The starting design is a 75-residue helical minibinder against UPF0102 protein UV38_C0001G0144 from unclassified Candidatus Dependentiae.

Target sequence, which may be one domain of the protein: MNQNAFIGHSGEIEVARYLQKQGYAVKAINHRCRGGEIDVIVENESVRAFVEVKTRSQLYFDITEVVTPAKQRKIIVASYHYNAHAGWPEDKSIRFDVAIVHSGPLGMEVSYYPHAFTPNAEWFS

Starting binder sequence: NEEEELAKFLKKQMKKGAKGDPEAKKKFVKRLLEFAKKNDWSDEEAREMMEYELERFEFFVGVQREQLKERRRRQ

The binder lays its third helix across a helix and an adjoining strand of the target. Binder Tyr52, Glu55 and Arg56 meet the charged target residues Glu14 and Arg17, while binder Phe59, Phe60 and Val63 cover a nonpolar surface around target Ile13 and Ile29. The end of this helix reaches target Ala86, and the binder's first helix adds contacts near target Glu12. All structures and binding effects described here come from computational predictions of the complex, and none is measured. The starting design serves as the initial running best.

The first mutant is F60N/E70P. Binder Phe60 rests on target Ile13 and Ile29, and binder Glu70 forms a salt bridge with target Lys27. In this mutant, interaction with the target is predicted to be disfavoured, and no reliable pose emerges. Asparagine may cover the isoleucines poorly and proline may distort the helix, but the two effects cannot be separated.

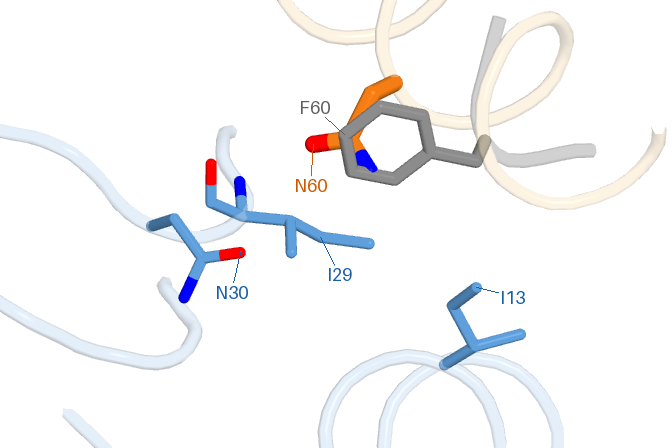
F60N beside target Ile13, Ile29 and Asn30, with the old side chain in gray, the new one in orange and target residues in blue. The close-ups each come from a single predicted structure, whose polar contacts are dashed; the text follows the consensus of the predictions, so the two can differ.

Y52Q/F60L again replaces the ring over the two target isoleucines, along with binder Tyr52, which touches target Asn4 and hydrogen-bonds to target Glu14. The prediction marks this mutant as probably a worse binder. Its placement is uncertain. Leucine is nonpolar but may fill the space less well than phenylalanine, although the glutamine could also contribute.

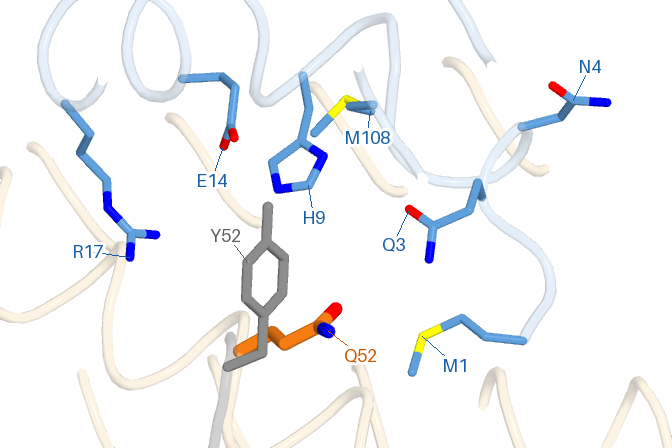
Y52Q with nearby target residues, including Asn4, His9, Glu14 and Arg17.

F35L alters a residue of the binder's second helix that only grazes target Phe6. Placed in the running best, it leaves predicted binding about where it was and is not kept. Leu35 lies against target Phe6 and Ile7, so a little extra contact with this loop appears to be worth little.

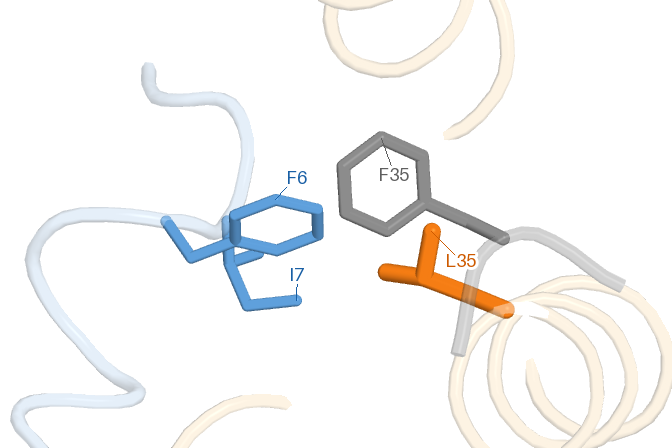
F35L next to target Phe6 and Ile7.

R56D reverses the charge of binder Arg56, which hydrogen-bonds to target His9, pairs with target Glu14 and lies along target Ile13 and Arg17. With this substitution, the interaction is expected to be disfavoured. The complex cannot be modelled with confidence, but a short acidic side chain would plausibly give up both the packing and the salt bridge.

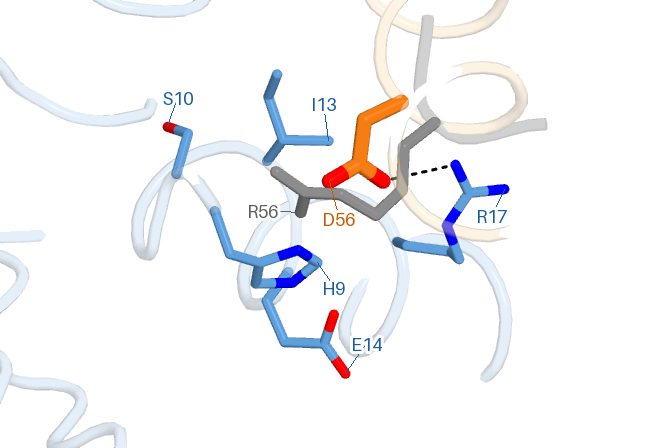
R56D among target His9, Ser10, Ile13, Glu14 and Arg17.

Y52N shortens the binder side chain that reaches target Asn4 and Glu14. It is computed to be probably a neutral change and is not carried forward. Asn52 makes no persistent contact with the target, which suggests that the tyrosine's contacts are dispensable.

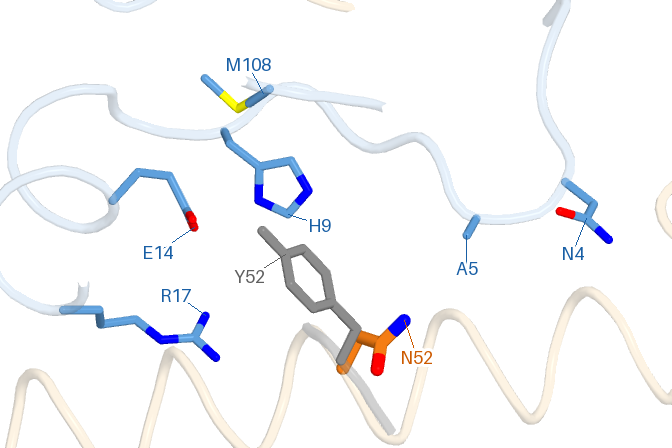
Y52N with target Asn4, His9, Glu14 and neighbouring residues.

K11Y/M49L replaces binder Lys11, the salt-bridge partner of target Glu12, and binder Met49, which sits on target Phe6. Introducing the pair leaves modelled binding essentially unchanged, and the running best stands. Tyr11 contacts target Ser10 and Ile13 and hydrogen-bonds to target Asn30, while Leu49 stays on target Phe6. The new contacts may simply offset the lost salt bridge.

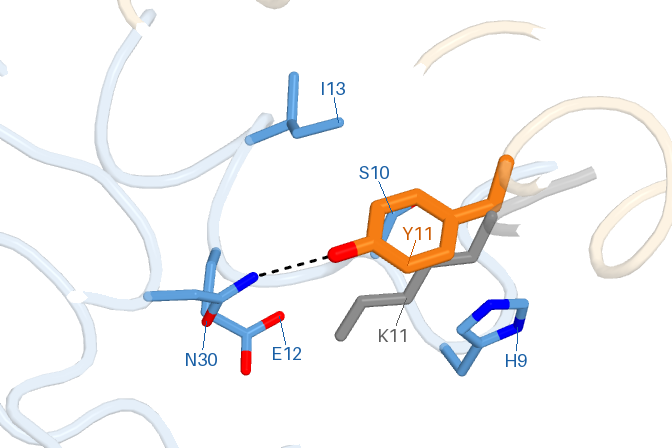
K11Y near target Ser10, Glu12, Ile13 and Asn30.

Y52H puts a smaller ring in place of the binder tyrosine that contacts target Asn4 and Glu14. Interaction with the target is predicted to be largely unaffected, and the substitution is not adopted. The pose is too uncertain to assign contacts, but the outcome agrees with Y52N in suggesting a tolerant position.

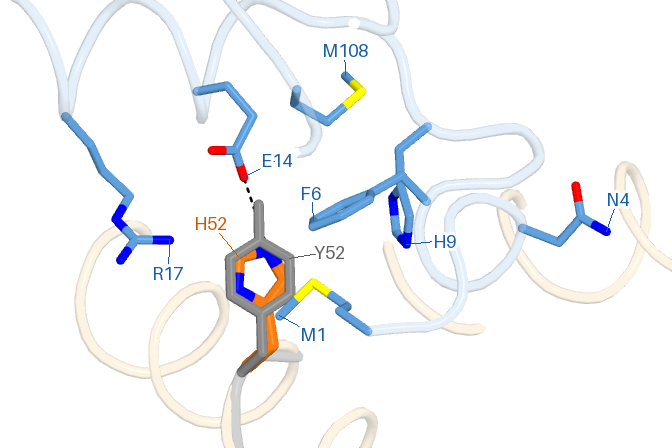
Y52H with target residues including Asn4, Phe6, His9 and Glu14.

F60W/R74T enlarges the binder ring on target Ile13 and Ile29 and shortens binder Arg74, which touches target Ala86. By prediction, the result is probably a worse binder, with no well-defined pose. Tryptophan may be too bulky here. All three mutants that replace Phe60 fare worse, though each carries a second substitution that could be responsible.

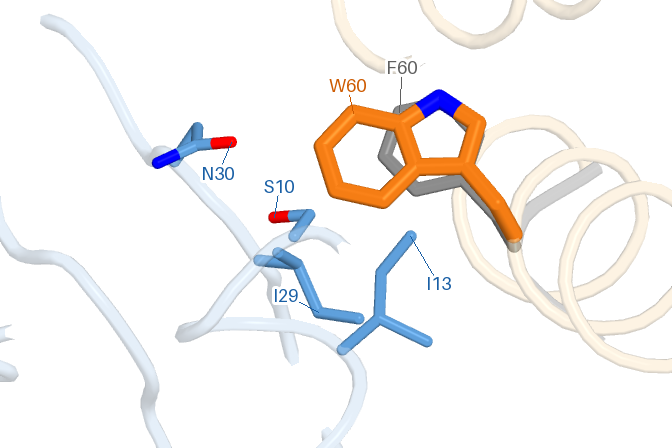
F60W beside target Ser10, Ile13, Ile29 and Asn30.

F35Q/V63E makes two nonpolar binder positions polar. Phe35 brushes target Phe6, and Val63 nestles against target Val26, Ala28 and Ile29. In the running best, the pair shifts predicted binding unfavourably, and no dependable arrangement is found. Burying a charge against the nonpolar strand is a likely cost, although V63E is not tested alone.

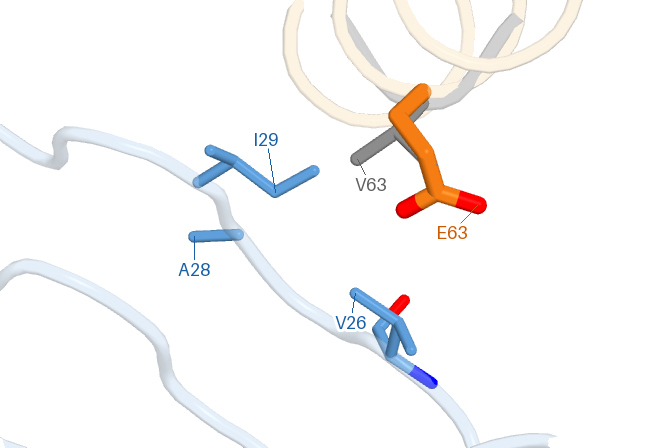
V63E, laid onto the earlier design's pose, with target Val26, Ala28 and Ile29.

E55P/Q64M replaces binder Glu55, which pairs with target Arg17, and binder Gln64, which hydrogen-bonds to the backbone of target Ile29. Binding is expected to be disfavoured in this mutant, whose contacts remain unresolved. Neither new side chain can reproduce the old polar interaction, and proline may also disrupt the main binding helix.

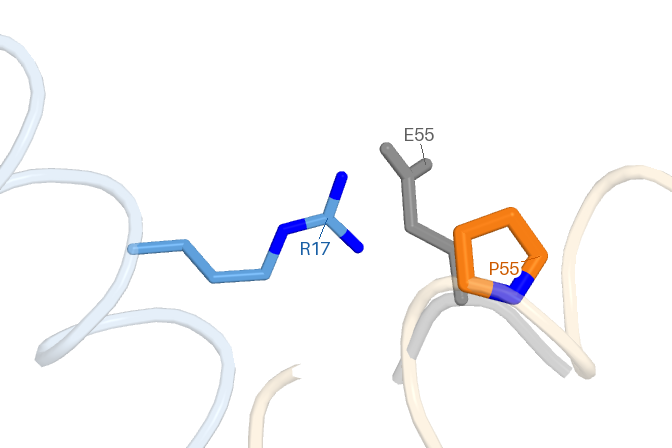
E55P opposite target Arg17.

W41N/E55Q removes a binder loop tryptophan that leans on target Phe6 and neutralises the partner of target Arg17. The calculation classes it as probably a worse binder and gives no trustworthy pose. Lost aromatic packing, lost charge pairing or both could account for this. The starting design remains the running best.

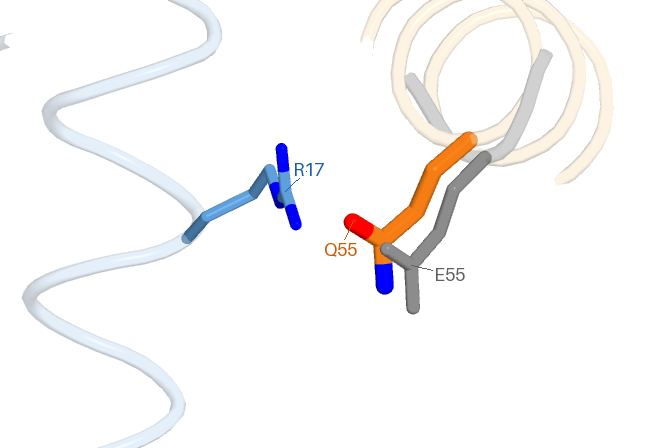
E55Q, laid onto the earlier design's pose, with target Arg17.

R74W changes a residue near the binder's C terminus whose only target contact is Ala86. Placed in the running best, it shifts predicted binding very favourably, and this mutant becomes the new running best. Trp74 settles against target His31, Tyr82, His85 and Ala86, and its broad indole probably suits this ring-rich patch better than a flexible, charged chain. Elsewhere, binder Trp41 and Glu45 gain contact with target Met1, and binder Gln67 hydrogen-bonds to the backbone of target Ile29. Binder Ala7 leaves target Gly8, and binder Glu70 loses its salt bridge to target Lys27.

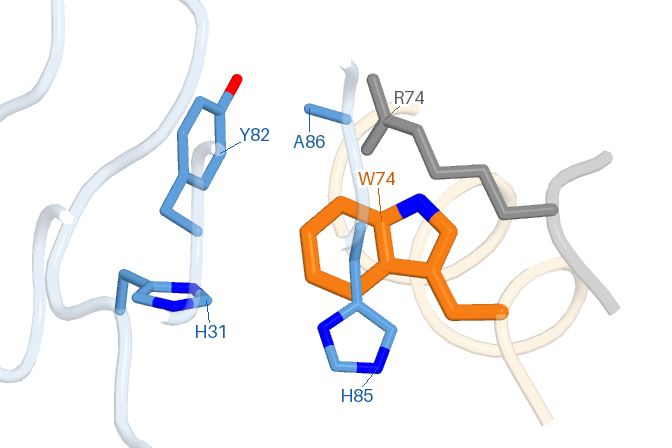
R74W, with the old binder laid onto the new pose, among target His31, Tyr82, His85 and Ala86.

R56Y is made on the R74W background, where binder Arg56 still bonds to target His9 and Glu14 but lies close to the like charge of target Arg17. With tyrosine there, the interaction is predicted to be disfavoured. Tyr56 contacts target Ile13, Glu14 and Arg17 and hydrogen-bonds to the glutamate, but lacks the salt bridge and the bond to target His9. The pairing of binder Lys11 with target Glu12 is among the contacts lost elsewhere. These losses seem to outweigh any relief of repulsion.

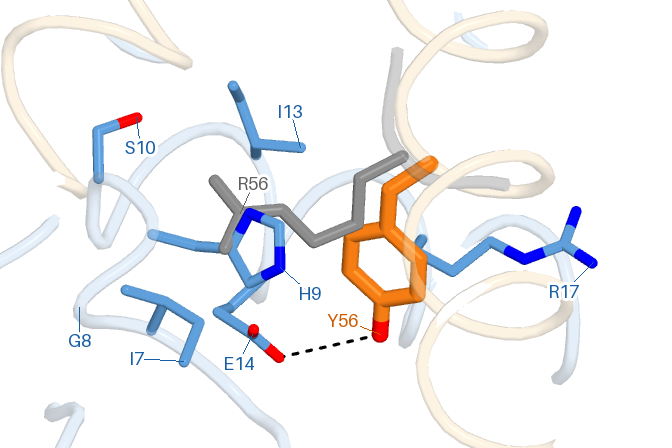
R56Y with target residues including His9, Ile13, Glu14 and Arg17.

Q64K/R71E alters binder Gln64, which hydrogen-bonds to the backbone of target Ile29, and binder Arg71, which bonds to target His31 and the backbone of target Arg32. The prediction marks it as probably a better binder, and both substitutions join R74W in the running best. Lys64 reaches the backbone of both target Ile29 and Asn30, while Glu71 keeps a hydrogen bond to target His31. A lysine amino group is well suited to exposed carbonyls, which may explain the gain, but neither substitution is tested alone.

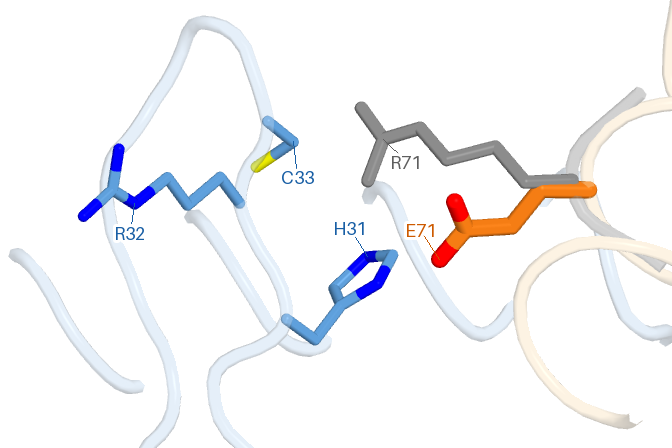
R71E beside target His31, Arg32 and Cys33.

E3T/W74L changes binder Glu3, which has no lasting target contact, and binder Trp74, which covers target His31, Tyr82, His85 and Ala86. Added to the running best, the pair shifts modelled binding very unfavourably. Thr3 picks up target Phe6, whereas Leu74 retains only target His85 and Ala86. The smaller reach of leucine is the likelier cause, although an effect of E3T is not excluded.

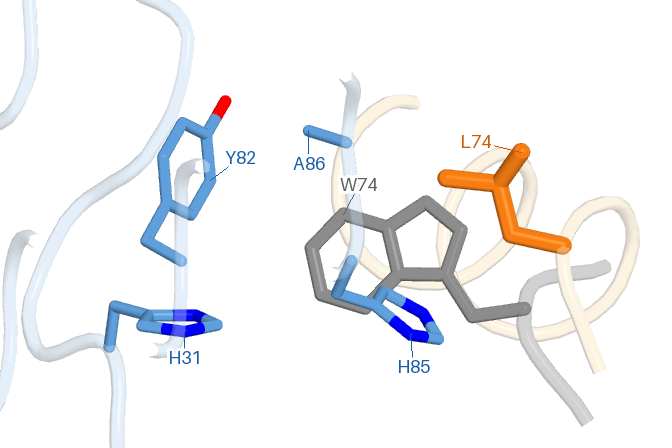
W74L among target His31, Tyr82, His85 and Ala86.

R56D is now made in the updated running best, where binder Arg56 bonds to target His9 and Glu14 and lies along target Ile13 and Arg17. The interaction is predicted to be strongly disfavoured. Asp56 still touches target Ile13 and forms a salt bridge with target Arg17, but it loses target His9 and brings its negative charge close to target Glu14. Together with R56Y, this suggests that the site prefers a long, positively charged hydrogen-bond donor.

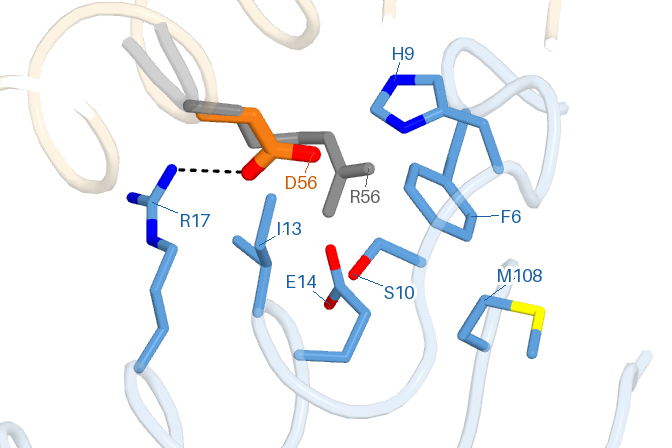
R56D with target His9, Ile13, Glu14, Arg17 and surrounding residues.

W74R restores the original arginine in place of the binder tryptophan that spans target His31, Tyr82, His85 and Ala86. It is computed to be probably a far worse binder. Arg74 touches target His85 and Ala86 and hydrogen-bonds to the backbone of the latter, yet, like leucine, it misses target His31 and Tyr82. This single reversion supports the inference that covering the whole patch is what makes tryptophan valuable.

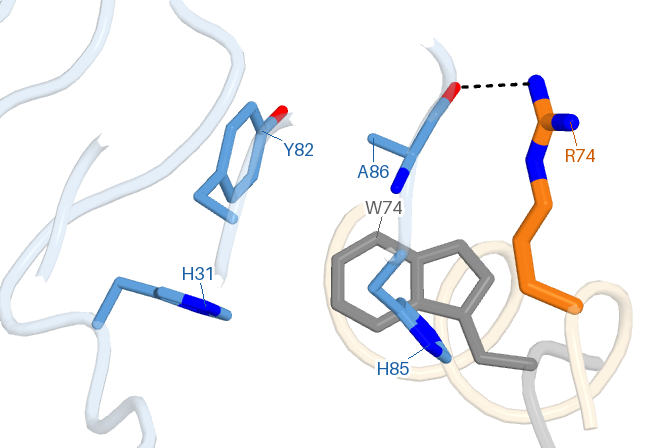
W74R beside target His31, Tyr82, His85 and Ala86.

K64Y replaces the binder lysine that hydrogen-bonds to the backbone of target Ile29 and Asn30. When placed in the running best, it shifts expected binding sharply for the worse, and no convincing pose is obtained. A bulky, uncharged ring probably cannot meet the backbone as lysine does, though no modelled contacts confirm this.

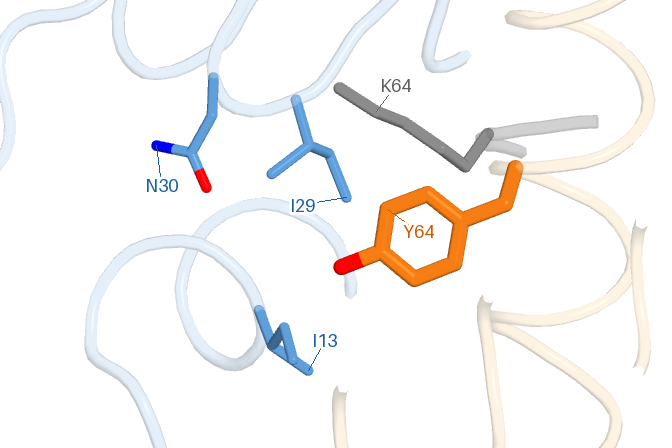
K64Y near target Ile13, Ile29 and Asn30.

The best design overall is Q64K/R71E/R74W. It is predicted to bind far better than the starting design, and its interface is modelled with confidence.

Final binder sequence: NEEEELAKFLKKQMKKGAKGDPEAKKKFVKRLLEFAKKNDWSDEEAREMMEYELERFEFFVGVKREQLKEERRWQ

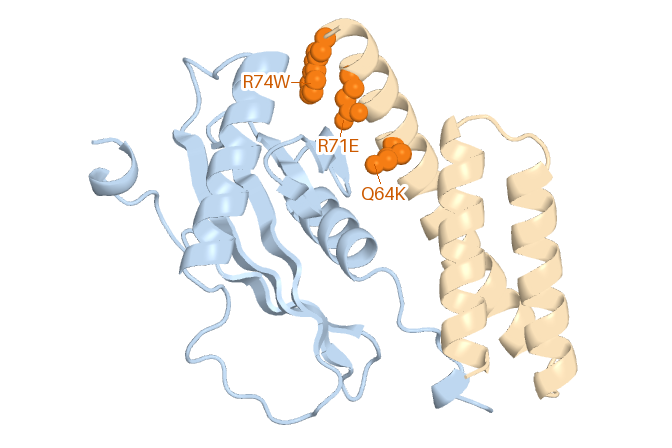
The whole final complex, with the target in pale blue, the binder in pale orange and the side chains that differ from the start as orange spheres.

Against this target, the predictions favour a long helix anchored at two separate sites. The clearest preferences are for tryptophan at binder position 74, spanning target His31, Tyr82, His85 and Ala86, and for arginine at binder position 56, engaging target His9 and Glu14. Between them, binder position 64 is best served by a slender hydrogen-bond donor directed at the backbone of target Ile29 and Asn30, with lysine favoured in combination with binder Glu71.

The predictions also favour keeping binder Phe60 and Val63 on the nonpolar surface around target Ile13 and Ile29, and binder Glu55 opposite target Arg17, although this evidence comes only from double mutants. Binder position 52 tolerates asparagine or histidine, and position 35 tolerates leucine, without evident gain. The binder substitutions to avoid are aspartate or tyrosine at 56, tyrosine at 64 and side chains at 74 that cover only part of the aromatic patch, and probably also a charge at 63 or proline within the binding helix.